Mutating a minibinder against a TlpA family disulfide reductase

The starting design was a 65-residue helical minibinder, modelled against a TlpA family protein disulfide reductase from the Bacteroidota/Chlorobiota group. All structures and changes in binding described here were computed, and none was measured at the bench.

Target: MKTVFYSIIFSSYLLFPSALPAQKKANLEGIAIGGTAPEIELPTVDGEVFRLSQLRGKLVLLDFWASWCAPCRRKMPRLLEVYDKYKNTGFDEGEKGFEIVLVSLDRNDNYWKSSIKKDSTGILLNVGDMKGWDCAAAKKYNVRIIPSSVLLDGKGKIIAIDLSPKDLSKKLKRLKRGGWFWF

Starting binder: MTEKQKKEVKIILAIMERNEKEGDDPDDYLPPMVDYLGYALPGIKIKKGDNYEEFKKYLKKLLKE

Co-folded model of the target and the binder:
């Protein structure tokens, strides 16, 4: 799916493959399945310090969004359903639980907080530094368009990129192995 | 608009084109989008449209100017 989004932004690329895009940089450049996810250190919406490494042992979805991003916000009800279903699930590689980290690219704290309230996403981990595209995590992950997401295993390894909520649910279902045997 | 400002508008339009539904309540996302563009497009008066699709049309027109 991410390749399709890239094609939309650079649709003329396929017509002129020899002509171009030497300056083109991939969304999430350097973020590859099987690689280690870069560390994130950002304030939570409540002012506490969040570190991604604190979530080792769980499956983690990193979701890059902003209050001004309508397609990001339209996915939130489905993401909340997936979170509720899998938050206490045991998975194949011994992971105990599933977390969603919402990384905001907002520049305005008031719109960030009001969006969390309107979307009811306060039960998720909300982090951001109000620097827009210069957000420390967004720079480390080379986020160039939103919505963007990365799924991590319990060791912080990237196992999927840009899953829709439906495909996320399917992926988590496949990773769930007799959770009652593990708990 | 400068080339940097045009790039900002193009990025916003690309994100808006990924929206799968029309007729959204503009109070959920248009005010924060207008606020963001105020930072990204200094010196340009941004008109808030009546809905998502009208604002998208406005931004497309803005790029042609």
């Amino acid at each position: 799916m991410k390749t399709v989004f890239y094609s939309i932004i650079f649709s003329s690329y396929l017509l002129f493959p020899s002509a171009l895009p030497a300056q083109k940089k991939a969304n999430l450049e350097g973020i590859a399945i099987g690689g280690t996810a870069p560390e994130i250190e950002l304030p939570t919406v409540d002012g506490e310090v969040f570190r991604l490494s604190q979530l080792r042992g769980k499956l983690v979805l990193l979701d890059f969004w902003a209050s001004w991003c309508a397609p990001c916000r339209r996915k939130m009800p489905r993401l909340l359903e997936v979170y509720d279903k899998y938050k206490n699930t045991g998975f194949d590689e011994g992971e105990k639980g599933f977390e969603i980290v919402l990384v905001s690219l907002d520049r305005n704290d008031n719109y960030w907080k009001s969006s969390i309230k309107k979307d009811s996403t306060g039960i998720l981990l909300n982090v951001g530094d109000m620097k827009g595209w210069d957000c420390a995590a967004a720079k480390k992950y080379n986020v160039r368009i939103i919505p963007s997401s990365v799924l991590l295993d319990g060791k912080g390894k990237i196992i999927a990129i840009d899953l829709s909520p439906k495909d996320l649910s399917k992926k988590l279902k496949r990773l769930k192995r007799g959770g009652w045997f593990w708990f | 608009m400068t080339e940097k400002q045009k790039k900002e508008v193009k990025i916003i339009l690309a994100i808006m084109e990924r929206n799968e539904k029309e007729g959204d309540d503009p109070d959920d996302y248009l005010p924060p989008m207008v606020d963001y563009l105020g930072y990204a497009l200094p010196g340009i008066k941004i008109k808030k449209g009546d809905n998502y699709e009208e604002f998208k049309k406005y931004l497309k027109k803005l790029l042609k100017e």

The binder lay with its first two helices around the target's W68. From helix 1, I12 and I15 touched that tryptophan, I11 met target W133, and R18 hydrogen-bonded to the backbone of target I146 and P147. From helix 2, P32, M33 and Y36 also touched W68, while P31 and D35 rested against target Y111. Binder D24 and D28 formed salt bridges with target R74 and K118, respectively. Each round mutated the template, meaning the best design up to that point.

1. Predicted affinity following N19→F turned out higher. The asparagine, on helix 1, had hydrogen-bonded to target R74, whereas the ring lay across target A70, P71 and R74. Covering that largely nonpolar patch probably outweighed the loss of this bond and of binder D24's salt bridge. The variant became the template.

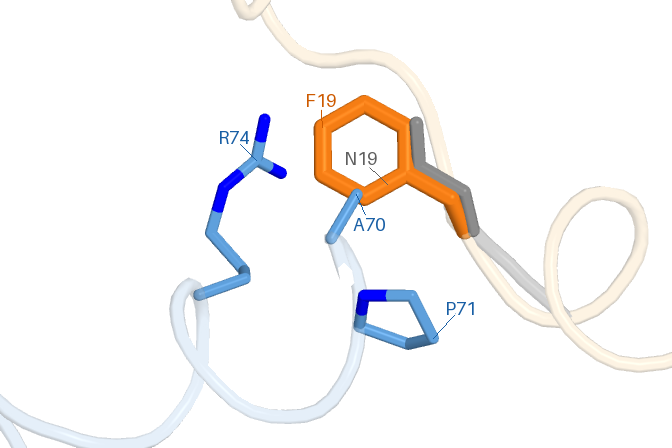
N19→F beside target A70, P71 and R74, with the old side chain gray, the new one orange and target residues blue. Dashes in these pictures mark polar contacts in a single prediction; only those that persist from model to model count as bonds in the text.

2. The interaction made by the R18→M variant lost strength in the model, and the template stood. Methionine kept the helix 1 arginine's contacts with target P71 and I145, but not its hydrogen bonds to the backbone of I146 and P147. That stretch of backbone apparently favored a partner able to donate a hydrogen bond.

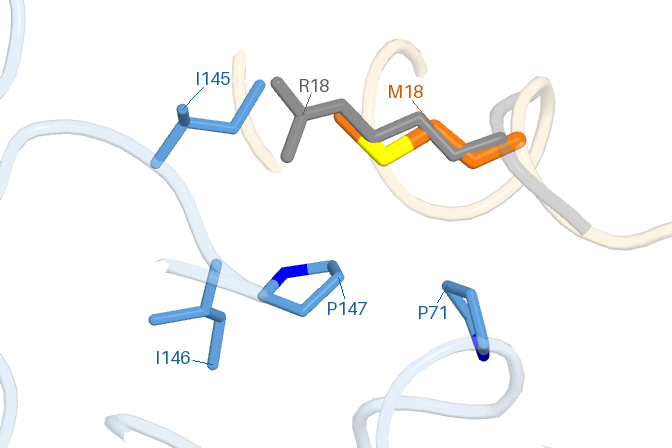
R18→M with target P71, I145, I146 and P147.

3. I12→L left a weaker predicted binder and was dropped. Either side chain reached from helix 1 to target W68, but over on helix 2, D28 lost its salt bridge to target K118 and Y36 lost contact with target R107. The different branching may have nudged the binder's seating, though the local contacts did not explain the result.

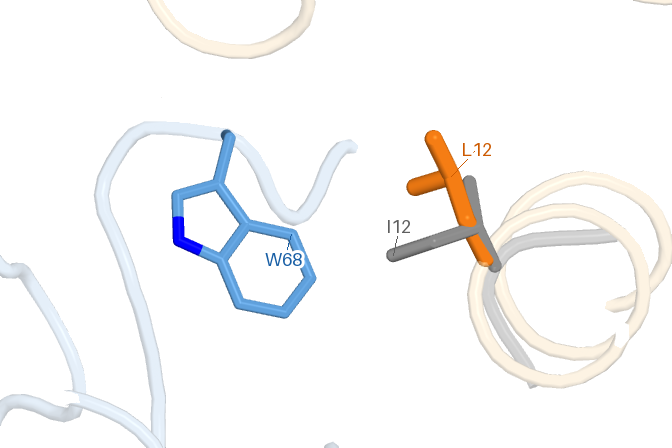
I12→L next to target W68.

4. With E8→Y, the binder was expected to bind far worse, so the glutamate stayed. It had only grazed target W133 from helix 1, and the tyrosine variant could not be placed reliably. Added bulk or lost charge could have been responsible, but so slight an original contact offered little explanation.

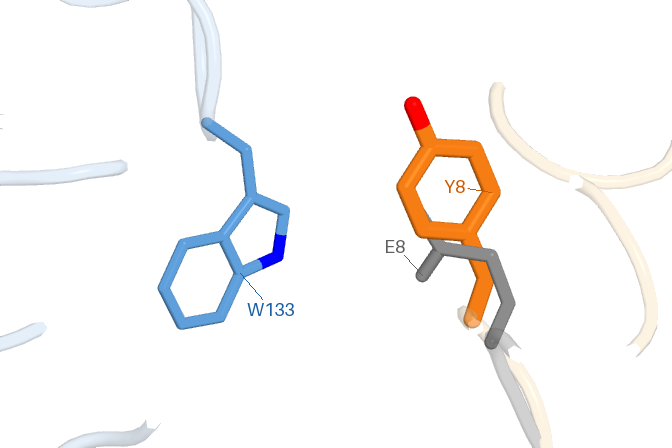
E8→Y near target W133.

5. The sequence containing I15→Y was predicted to bind more tightly and became the template. In the middle of helix 1, isoleucine had made only nonpolar contacts, with target W68, C69, P71, W133 and I145. Tyrosine lay against W68, W133 and I146 and hydrogen-bonded to the I146 backbone, a bond that binder R18 now gave up. Binder K4 and E8 also gained salt bridges to target D134 and R107, respectively. A ring with a polar tip seemed well matched to a hydrophobic site bordered by exposed backbone.

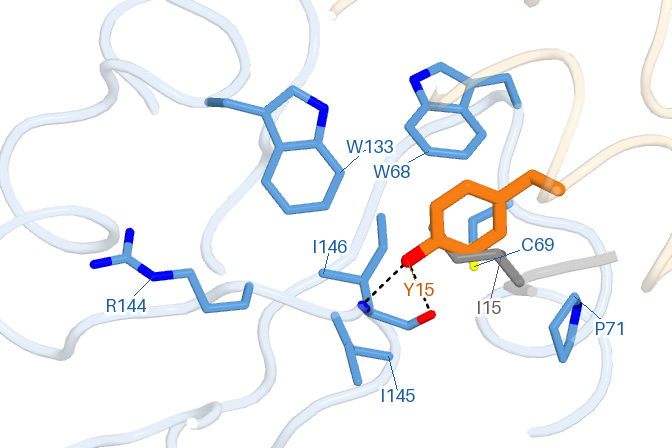
I15→Y among target residues including W68, W133 and I146.

6. With M33→R, the modelled grip was far worse, and the mutation was discarded. Methionine had leaned on target W68 from helix 2, while the arginine variant found no dependable binding arrangement. A charge was probably hard to accommodate in the hydrophobic cluster around that tryptophan.

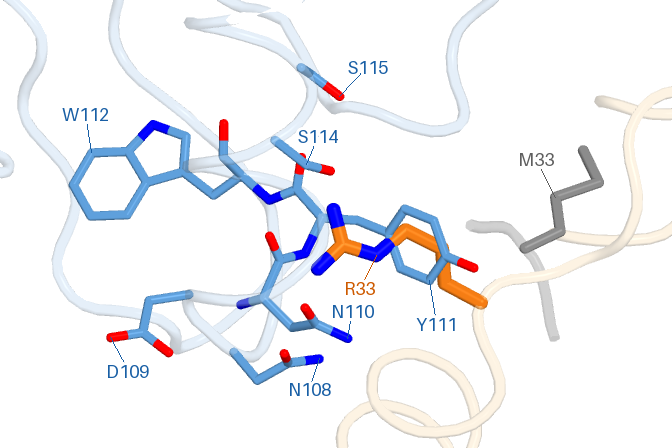
M33→R laid onto the earlier pose, with target residues including N108, Y111 and W112.

7. Computed affinity after Y39→S came out higher, and serine was carried forward. The helix 2 tyrosine had rested against target R107 and N108; serine kept the R107 contact and hydrogen-bonded to N108. Nearby, binder Y36 switched its hydrogen bond from target R107 to W133. A small polar group likely fitted this polar loop better than a ring did.

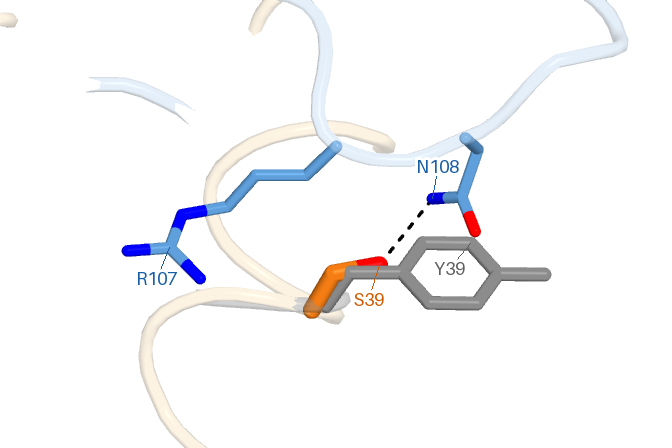
Y39→S beside target R107 and N108.

8. The I11→R + F19→A + E22→Q variant lost a great deal of predicted strength and was set aside. All three changes lay on helix 1. R11 kept the contact with target W133 and added a bond to the R144 backbone. But A19 only brushed target A70, where phenylalanine had covered W68 through P71, and Q22 touched target R74 without the former salt bridge. The pose shifted, and binder K4 and E8 lost their salt bridges too. No one mutation could be singled out.

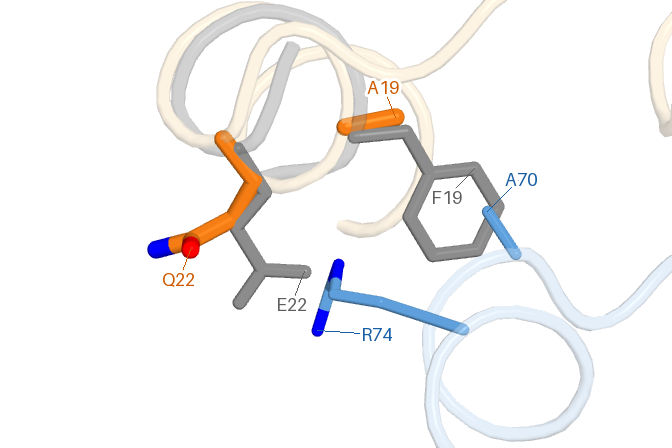
F19→A and E22→Q near target A70 and R74, with the old binder laid onto the new pose.

9. F19→L + P31→Y + A40→N left a far weaker binder in the prediction, and the template was kept. Binder F19 had covered target W68 through P71, P31 had met target Y111, and A40 had touched target R107. The variant yielded no trustworthy pose. Enlarging two small helix 2 residues may have crowded the interface, but this could not be separated from losing the ring.

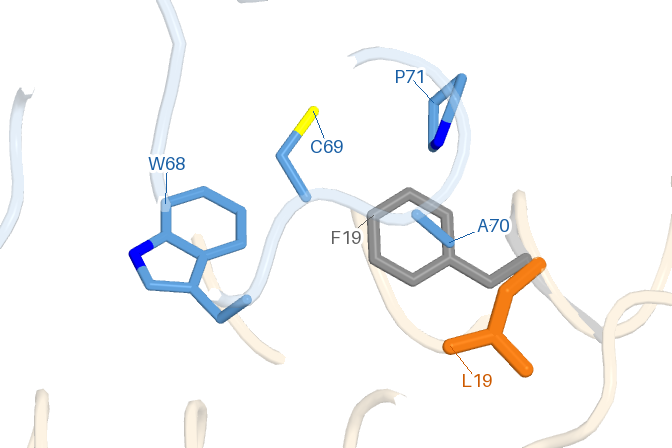
F19→L laid onto the earlier pose, with target W68, C69, A70 and P71.

10. With D35→N, the binder was expected to bind far worse, so aspartate was retained. It had hydrogen-bonded from helix 2 to target N108 and lain against Y111. In a shifted pose, asparagine instead touched target W68 and bonded to W133, while binder Y36 and S39 lost their hydrogen bonds. The two side chains are nearly the same size, which suggested that the carboxylate's charge or acceptor oxygens helped hold the helix in register.

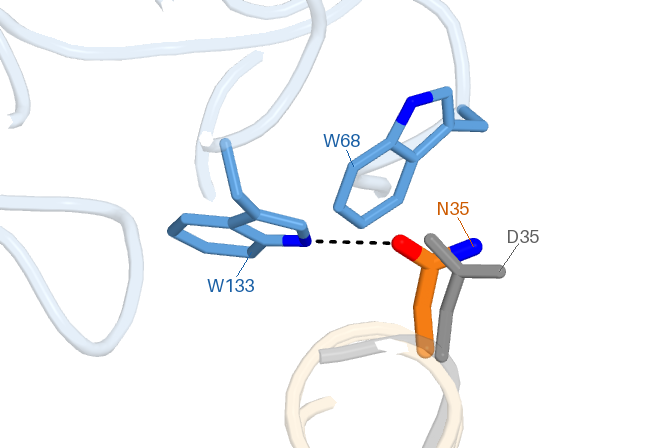
D35→N with target W68 and W133, the old binder laid onto the new pose.

11. The sequence containing Y15→W bound far more loosely in the model and was not kept. Tyrosine had combined contact with target W68 and a bond to the I146 backbone; with tryptophan, no convincing complex emerged. The larger ring, with its donor in a different place, probably could not do both jobs.

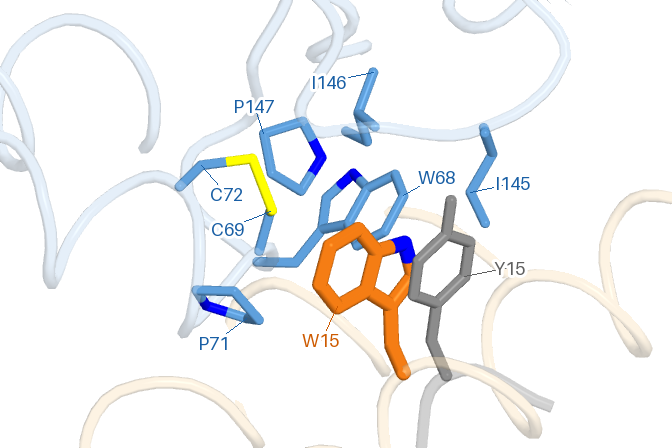
Y15→W amid target residues including W68, P71 and I146.

12. With P31→Q + P32→S + D35→N, the predicted grip was worse, and the template stayed. All three original helix 2 residues had touched target Y111. In a different pose, their replacements all met target W68, with Q31 bonding to its backbone, S32 to the backbone of target I146, and N35 to target W133. These new bonds apparently did not repay abandoning the original seat.

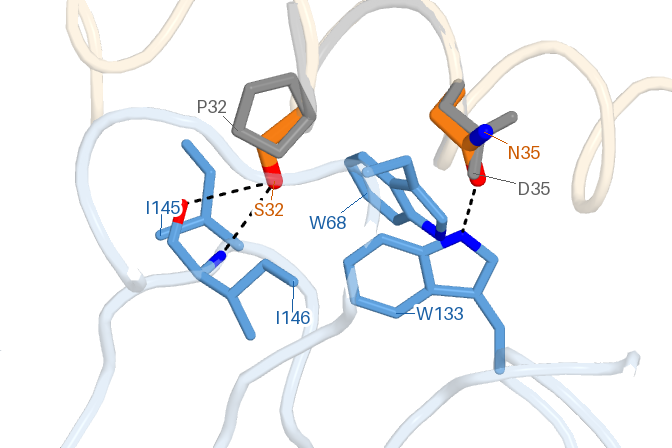
P32→S and D35→N with target W68, W133, I145 and I146, the old binder laid onto the new pose.

13. Predicted affinity following F19→Q + E22→D + Y52→R was higher, and all three entered the template. Glutamine kept the ring's contacts with target A70 and P71 and added hydrogen bonds to the backbone of W68 and A70. D22 preserved the salt bridge to target R74, and position 52 on helix 3 made no persistent target contact before or after. The glutamine's bonds were a plausible source of the gain, though its contribution was not isolated.

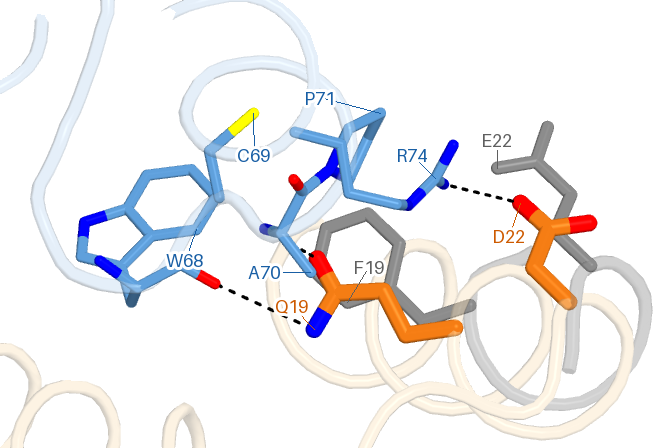
F19→Q and E22→D with target W68, C69, A70, P71 and R74.

14. The E8→A variant lost much of the template's computed strength and was dropped. The glutamate had by now formed a salt bridge with target R107, which alanine could not reach. Binder D35 and S39 each lost a hydrogen bond to target N108, although S39 gained a backbone bond to R107. Together with round 4, this suggested that an acid here helped secure the binder against that loop.

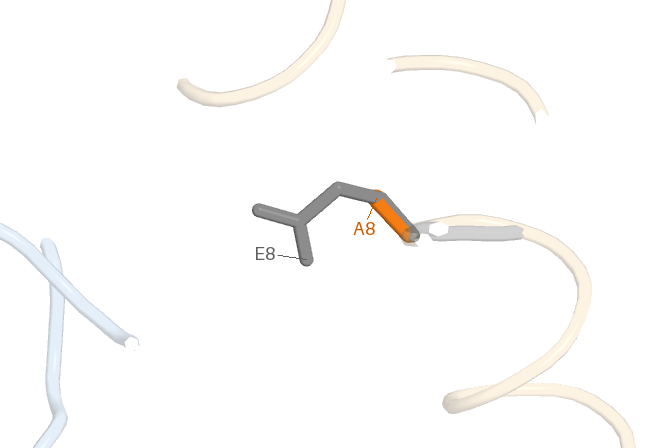
E8→A with the old binder laid onto the new pose, and no target residue close enough to draw.

15. Q19→D left a far weaker predicted binder, so glutamine remained. Aspartate scarcely reached target A70 and P71 and made none of the former backbone bonds; new contacts from binder Y29 to target A70 and R73 did not compensate. Being short, charged and unable to donate a hydrogen bond, it probably suited this patch poorly.

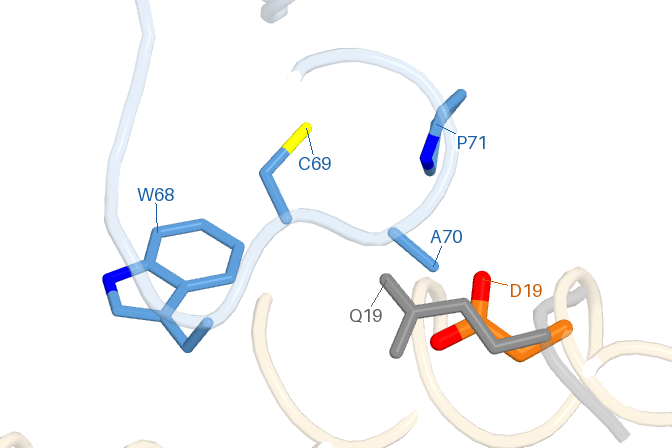
Q19→D beside target W68, C69, A70 and P71.

16. With Y15→L, the binder was expected to bind far worse, and tyrosine was kept. Leucine touched target W68, C69 and P71 but lost the contact and hydrogen bond with I146. Binder Q19 also lost its bond to target W68, and D35 and S39 each lost one to N108. As with the original isoleucine, nonpolar contact alone seemed to fall short of what tyrosine offered.

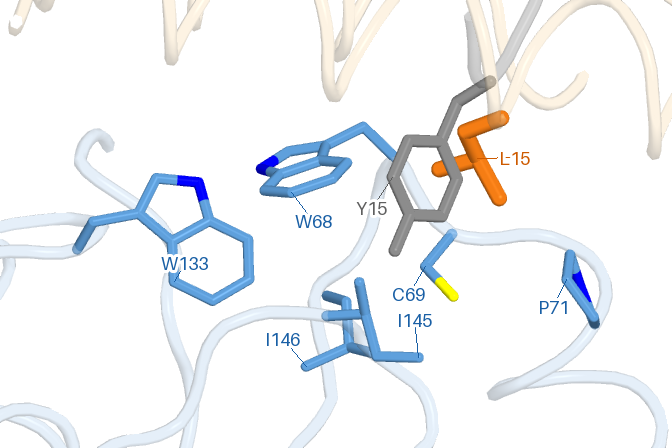
Y15→L among target residues including W68, C69, P71 and I146.

The best design was the template from round 13, carrying I15→Y + N19→Q + E22→D + Y39→S + Y52→R. Its modelled interface was confident, and its predicted binding was far better than the start's.

Final binder: MTEKQKKEVKIILAYMERQEKDGDDPDDYLPPMVDYLGSALPGIKIKKGDNREEFKKYLKKLLKE

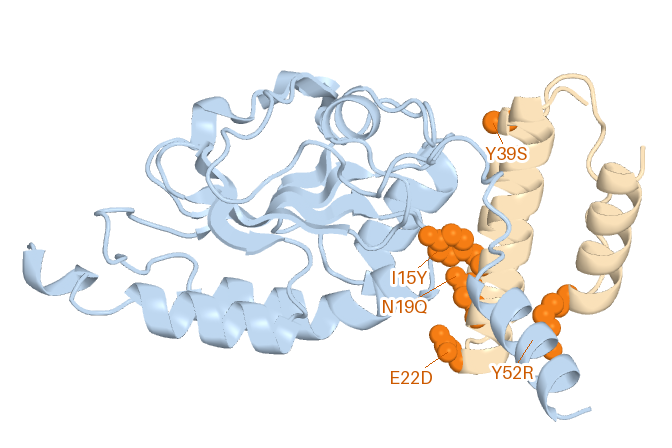
The final complex, with the target pale blue, the binder pale orange and side chains that differ from the start as orange spheres.

Overall, the predictions favored a hydrophobic collar around target W68, built from binder I12, Y15, P32, M33 and Y36, with I11 against target W133 and P31 against Y111. They also favored side chains that both covered the surface and bonded to its backbone: tyrosine at 15, reaching target I146, and glutamine at 19, reaching W68 and A70, though glutamine was only introduced alongside other changes. At the rim, the preferred design had acids at binder 8, 22, 24 and 28 facing the target's R107, R74 and K118, and K4 facing its D134. Aspartate at 35 and a small serine at 39 engaged target N108. The changes to avoid, on these predictions, were arginine at 33, aspartate at 19, tryptophan or an aliphatic residue at 15, and loss of the acid at 8 or 35. Even the conservative I12→L was disfavored, as was R18→M while that arginine still bonded to the target's backbone.